# Swapping residues in a minibinder for a DUF4252 domain-containing protein

Target, a DUF4252 domain-containing protein: MKRIATIFFCFFVLSSFAQKENFKTFYQSNKDRAEVSLNIPSFFANMFISDEDTDEFGVFLKKSKNYKIMVFNNNMASVQKDFKKFARRNNLKTLVRVKDGKERVTVYFRKTKDRIKEIIVNVHDKSDEMVLLGIKTNLTMDELSAMVEASTKNGSVAVN

Starting binder: MKRIIKILPRLLERAEEEGPNGFIVVLLGLILVLLAEIYIQENGEESEEYEEMRRKSFEMMFKYLKKR

The two are predicted to dock like this:
Amino acid sequence: MKRIATIFFCFFVLSSFAQKENFKTFYQSNKDRAEVSLNIPSFFANMFISDEDTDEFGVFLKKSKNYKIMVFNNNMASVQKDFKKFARRNNLKTLVRVKDGKERVTVYFRKTKDRIKEIIVNVHDKSDEMVLLGIKTNLTMDELSAMVEASTKNGSVAVN
Amino acid sequence: MKRIIKILPRLLERAEEEGPNGFIVVLLGLILVLLAEIYIQENGEESEEYEEMRRKSFEMMFKYLKKR
Repeated sequence: MKRIATIFFCFFVLSSFAQKENFKTFYQSNKDRAEVSLNIPSFFANMFISDEDTDEFGVFLKKSKNYKIMVFNNNMASVQKDFKKFARRNNLKTLVRVKDGKERVTVYFRKTKDRIKEIIVNVHDKSDEMVLLGIKTNLTMDELSAMVEASTKNGSVAVN
Repeated sequence: MKRIIKILPRLLERAEEEGPNGFIVVLLGLILVLLAEIYIQENGEESEEYEEMRRKSFEMMFKYLKKR
């Protein structure tokens, strides 16, 4: 019994260690709080991109592996707080912010070594709705830099 | 969902007006396309406004993907 319990404890610990704190984990923990939640495989997006699209945005979309989207219309302040904790724990970097009145768009990315593994878009209105889009990817830093150069350098929008 | 469908096009127009912020337009357009797809799948035969929204969002994204 004690050796069996020890084996179960080790297995439980291994399972906890194997559960990475990526957006998939946040999605699975929070999708029941969402009015809408959807998981979309990347081949769906490839239907809209031709083989001739070799620019930086085309490369980004072709290297997107999965899309997870959630829309919240309740408990948005609590969800936003939980997301900010998730972002801090996982060292998400802020790439871009856009503000327009009450609406805010913040784009995060998660870097693991030399790879960008996730891009997450947080659309938040303090009093209305919240959208989280997580894009699983595997970009190099050079690919991200090329995409940012193809846009404006800061990617930020100067707002009113 | 109906409110976010109205808000996202305005954010897209704002991002376009502020200059060539193509990365933001592509990401917001992608959100709008995905939300339109969800609505179309839920309402099929009576979702023409969302089909048009999807089409317009792809056009906005495609504009910045081609950089024209």

All structures and outcomes here are computed predictions, untested by experiment.

## R3Y/R10Q/L27Y

The starting binder has no reliable pose, so the contacts of R3 and R10 (helix 1) and L27 (helix 2) are unknown. Where does R3Y/R10Q/L27Y land relative to it?

Below it in predicted binding, with no clear pose either. The start remains the running best.

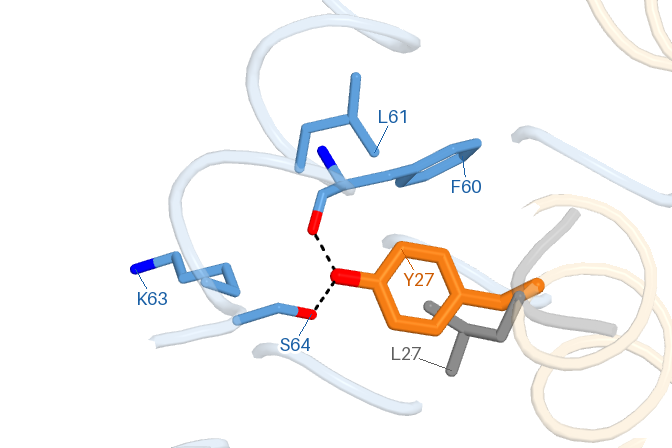
L27Y (old side chain gray, new orange) near target F60, L61 and K63 (blue), with the old binder overlaid on the new pose. Only one of the repeated predictions is pictured each time, with dashes for its possible hydrogen bonds; the description keeps to bonds found in a majority of the models.

## R3W/I7V/L11V

Would R3W/I7V/L11V, all in helix 1, be a step backward?

Yes, predicted binding worsens. No dependable pose emerges to explain why.

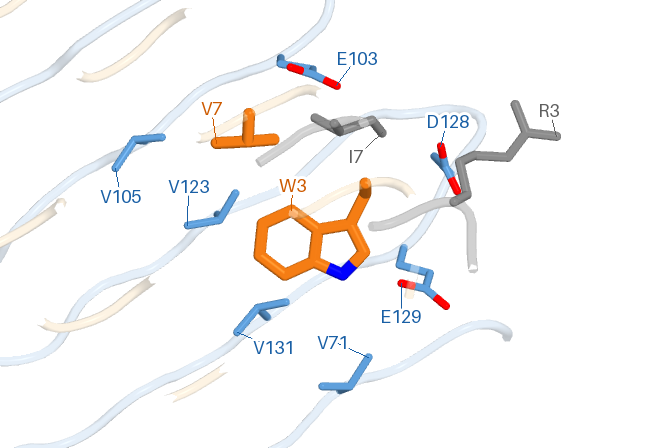
R3W and I7V with target E103, V123 and E129.

## F23W/I31V/F62W

Does F23W/I31V/F62W, enlarging aromatics in helices 2 and 3 and trimming an isoleucine, strengthen binding?

No, modelled binding gets weaker, and the contacts remain uncertain.

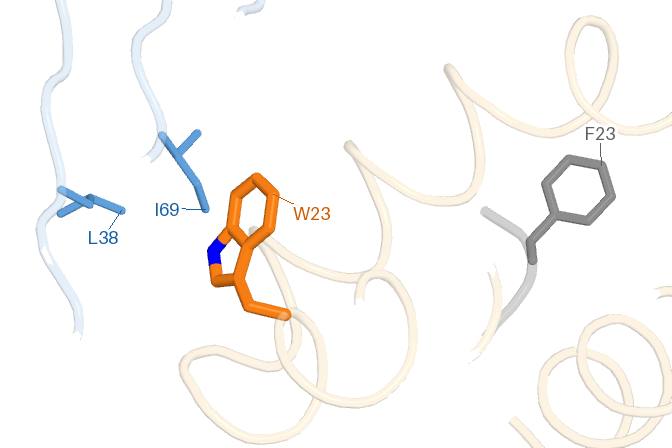
F23W near target L38 and I69, with the old binder overlaid on the new pose.

## I24F

How does I24F, adding a ring to helix 2, affect affinity?

Predicted affinity decreases. Without a trustworthy pose, the cause is unclear.

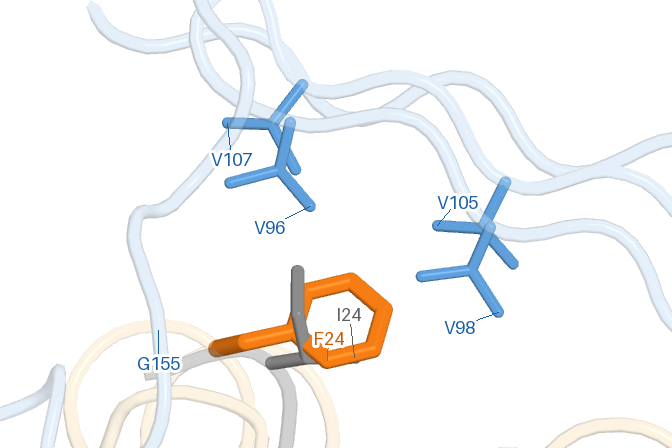
I24F with target V96, V98 and V105.

## E18R

With E18R reversing a charge in helix 1, would the binder hold on more firmly?

No, less firmly by prediction, and its placement stays unresolved.

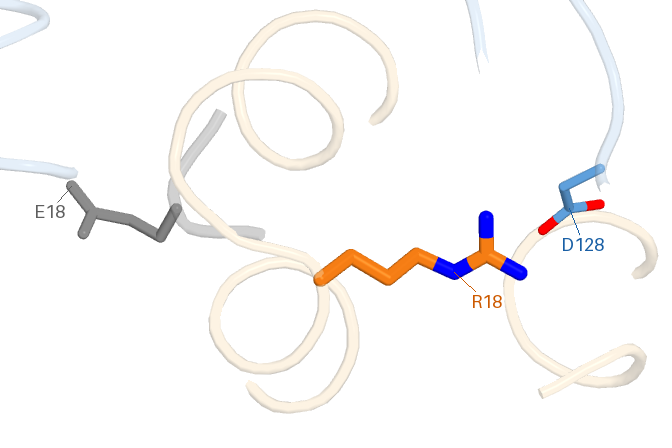
E18R near target D128, with the old binder overlaid on the new pose.

## L34F

Does the L34F variant, with a ring replacing a helix 2 leucine, bind more tightly?

Yes, more tightly in the model, and it becomes the running best. A credible pose appears, with F34 nestled among target I40, F44, Y67, I69 and L133. The larger ring probably fills this hydrophobic pocket and anchors the binder.

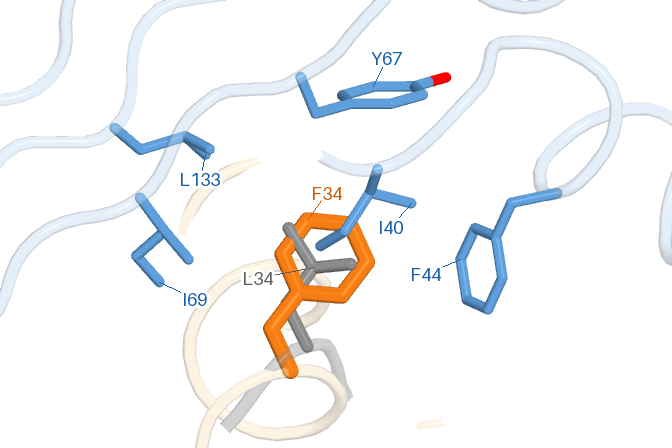
L34F with target I40, F44, Y67, I69 and L133.

## R14G/F23W

Binder R14 forms a salt bridge with target D100, while F23 lies against target F57, F60, L95, I119 and M147. Where does R14G/F23W land?

Far below the running best in predicted binding, and the pose becomes unreliable. Glycine removes the charge and may loosen helix 1, while tryptophan may crowd the hydrophobic patch.

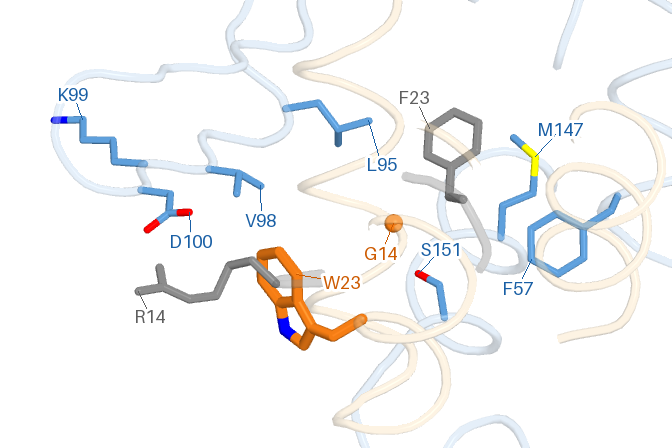
R14G/F23W near target F57, D100 and M147, with the variant overlaid on the earlier pose.

## R3L/L11Y

Binder R3 touches target S127 and pairs with E129, and binder L11 meets target E103. Would R3L/L11Y be a step backward?

Yes, predicted binding worsens and the pose turns uncertain. The lost charge pair or the bulkier tyrosine could be responsible.

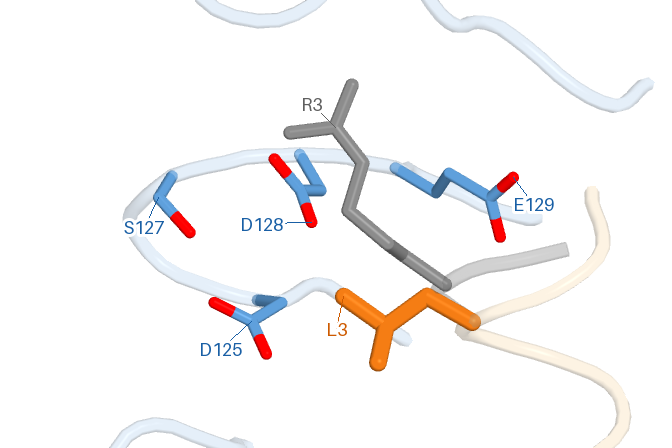
R3L with target D125, S127 and E129.

## I24V/M61I/L65V

Binder I24 contacts target V96. In helix 3, M61 has no consistent partner and L65 meets target F57 and L61. Does I24V/M61I/L65V strengthen binding?

Yes, modelled binding strengthens, and the swaps carry forward. V24 touches target V96 and V98, I61 reaches F48, and V65 keeps L61. Binder R14 and A15 also gain target V98. The compact, branched side chains may let the helices sit closer.

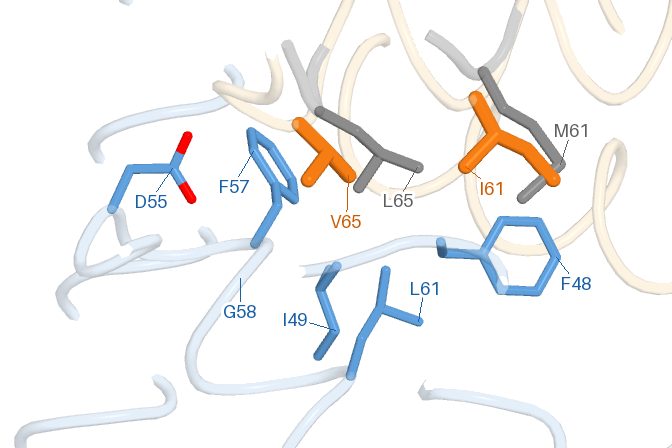
M61I and L65V with target F48, F57 and L61.

## R3K/I7K/V26L

Binder R3 touches target S127 and has a backbone hydrogen bond to E129. Binder I7 lies against target E103 and D125, and V26 against F57. How does R3K/I7K/V26L affect affinity?

Predicted affinity increases, giving a new running best. K3 only grazes target E129, but K7 forms a salt bridge with D125 and L26 adds F60. Lysine plausibly suits those acidic neighbors better than isoleucine, though no swap is tested alone.

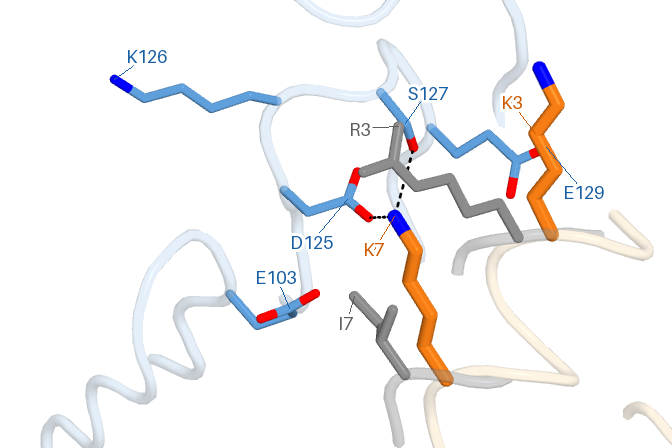
R3K and I7K with target E103, D125 and E129.

## F34W/V65G

Binder F34 occupies its hydrophobic pocket, while V65 skims the target around F48 and L61. With F34W/V65G, would the binder hold on more firmly?

No, far less firmly by prediction, and no reliable pose remains. Tryptophan may overfill the pocket, and glycine may destabilize helix 3.

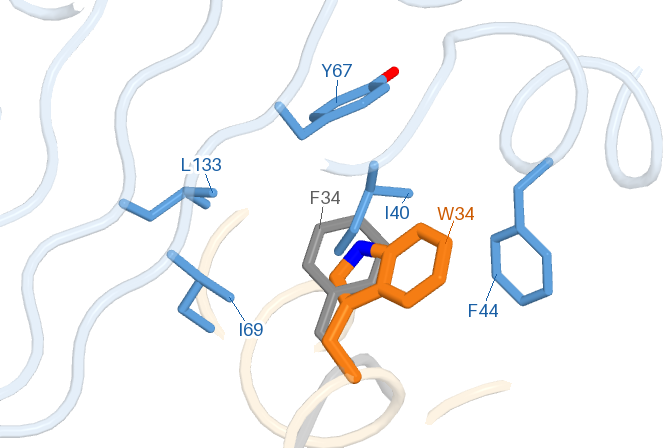
F34W with target I40, F44, Y67, I69 and L133.

## F34Y/F62N

Binder F34 sits in the same pocket, and F62 rests on target M47 and F48. Does the F34Y/F62N variant bind more tightly?

No, far less tightly in the model. Y34 loses target I69 and L133, and N62 merely brushes F48. Burying a hydroxyl and giving up an aromatic contact could both be costly.

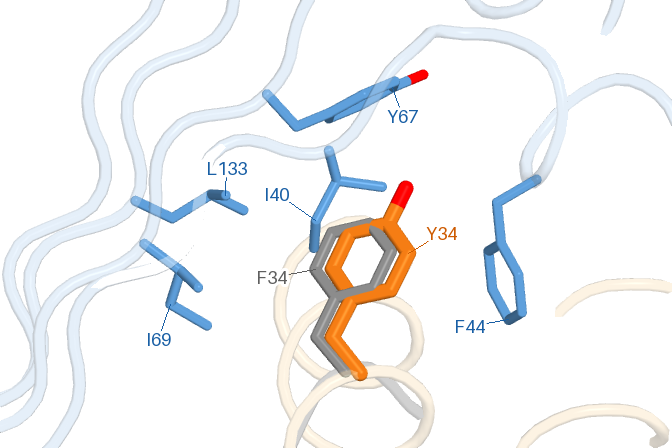
F34Y with target I40, F44, Y67, I69 and L133.

## K7E/L28I/V65I

Binder K7 touches target E103 and pairs with D125, L28 meets V105, and V65 makes only glancing contacts. Where does K7E/L28I/V65I land?

Far below the running best in predicted binding. E7 puts a negative charge beside target E103, and I28 scarcely reaches V105. I65 settles against target F48 and L61, but binder F23 and Y64 lose target F57. Repulsion and disturbed packing are both plausible causes.

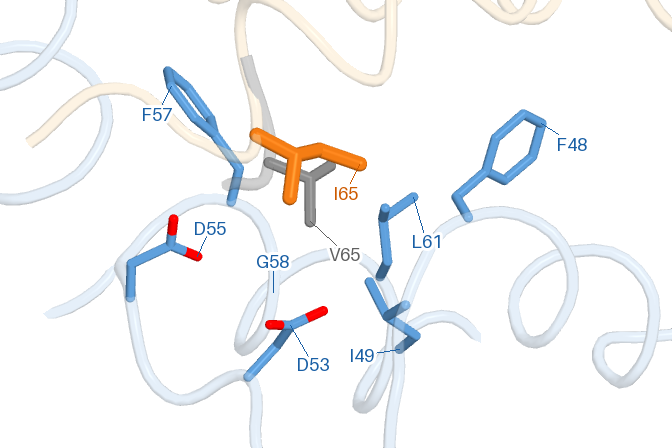
V65I with target F48, F57 and L61.

## Y64L/K66H

At the end of helix 3, Y64 touches target F57 and N154, while K66 has no lasting contact. Would Y64L/K66H be a step backward?

No, a predicted step forward, and both swaps stay. L64 keeps target F57, while H66 hydrogen-bonds to target S50 and the F48 backbone and touches D53. These polar contacts may secure the helix end, although binder F62 loses target M47.

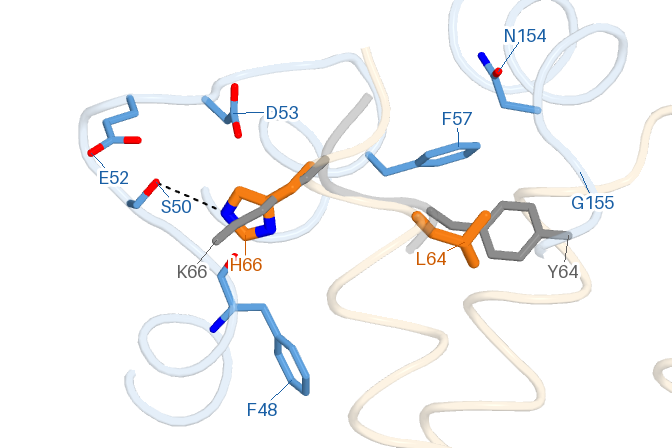
Y64L/K66H with target F48, S50, D53 and F57.

## P20E/I31A/F58K

Binder P20, in a loop, touches target T152. Binder I31 contacts target I69, V121, V131 and L133, and F58 covers M47 and F48. Does P20E/I31A/F58K strengthen binding?

No, modelled binding gets weaker. E20 only grazes target S151 and V157, and A31 hardly reaches I69 and L133. K58 keeps its partners but brings charge to a nonpolar patch, one possible cause.

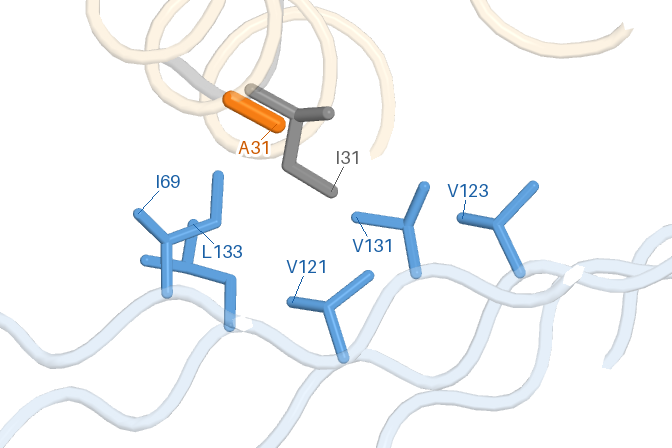
I31A with target I69, V121, V131 and L133.

## L8I/I31A

Binder L8 brushes target V123, and I31 lies on the target's hydrophobic strands. How does L8I/I31A affect affinity?

Predicted affinity increases, and both swaps carry forward. I8 and A31 touch the target only lightly, so their contacts do not explain the gain. A shift at the binder's N-terminus might: M1 loses contacts, but K2 pairs with target E35 and K3 gains a backbone hydrogen bond to E129. Alanine is evidently tolerated at 31, suggesting that P20E or F58K hurt the previous step.

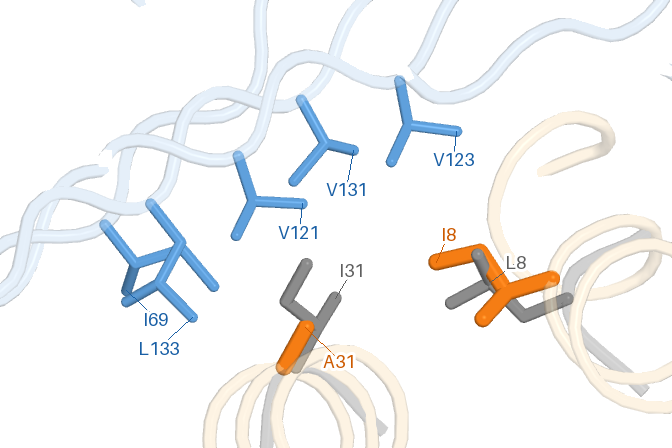
L8I/I31A with target I69, V123 and L133.

## K67R

In the binder's tail, K67 touches target D55 and N154 and forms a salt bridge with E56. With K67R, would the binder hold on more firmly?

No, about as firmly by prediction, so K67 stays. Arginine keeps the bridge to target E56, suggesting that either positive side chain serves.

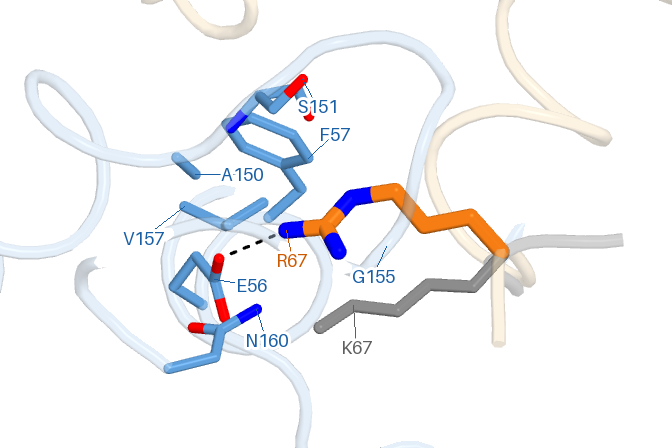
K67R with target E56 and F57.

## E16V/G22L/K67R

Binder E16 hydrogen-bonds to the backbone of target A158, G22 in helix 2 grazes F57, and K67 pairs with E56. Does the E16V/G22L/K67R variant bind more tightly?

No, less tightly in the model. L22 meets target F57 and S151, and R67 bridges D55 and E56, but V16 has no steady partner. Binder K3 and Y39 lose hydrogen bonds, and L64 leaves target F57. Since K67R alone changes little, E16V or G22L is the likelier cause.

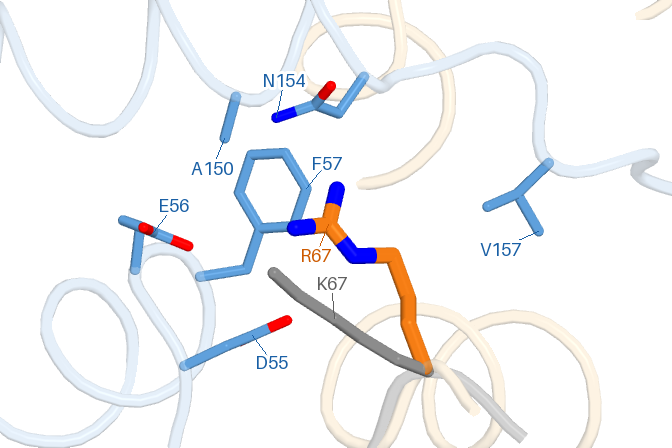
K67R with target D55, E56 and N154.

## What does this target want from a binder?

The best design carries L34F, I24V/M61I/L65V, R3K/I7K/V26L, Y64L/K66H and L8I/I31A, and is predicted to bind far better than the start.

Its sequence: MKKIIKKIPRLLERAEEEGPNGFVVLLLGLALVFLAEIYIQENGEESEEYEEMRRKSFEMIFKLVHKR

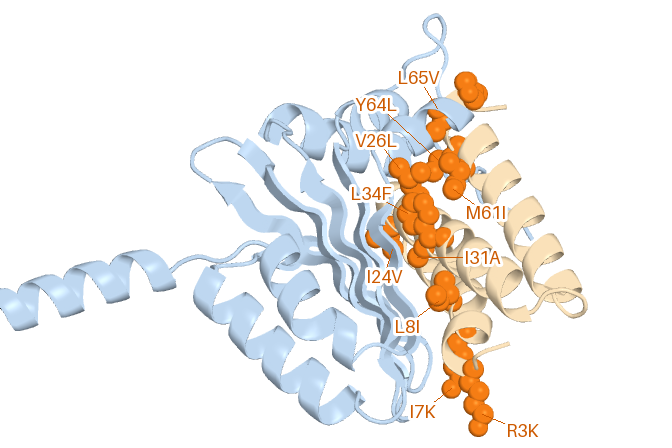
The final complex, with the target pale blue, the binder pale orange and the changed side chains as orange spheres.

The predictions favor a hydrophobic center built on helix 2. The clearest case is phenylalanine at binder position 34, in the pocket of target I40, F44, Y67, I69 and L133. Binder F23, L26 and L27 cover the patch around target F60, while V24 and L28 meet target V96 and V105. From helix 3, nonpolar F58 and I61 rest on target F48, and L64 on F57.

Around that center, they favor complementary polar groups. Positive binder residues K2, K7, R10 and K67 face target E35, E103 with D125, D100 and E56, respectively, and binder E16, Y39 and H66 supply hydrogen bonds.

They disfavor designs with tryptophan or tyrosine at binder position 34, tryptophan at 23, negative charge at 7, polar residues at 58 or 62, or new glycines within helices. Each of these comes bundled with other swaps, so its individual harm is an inference.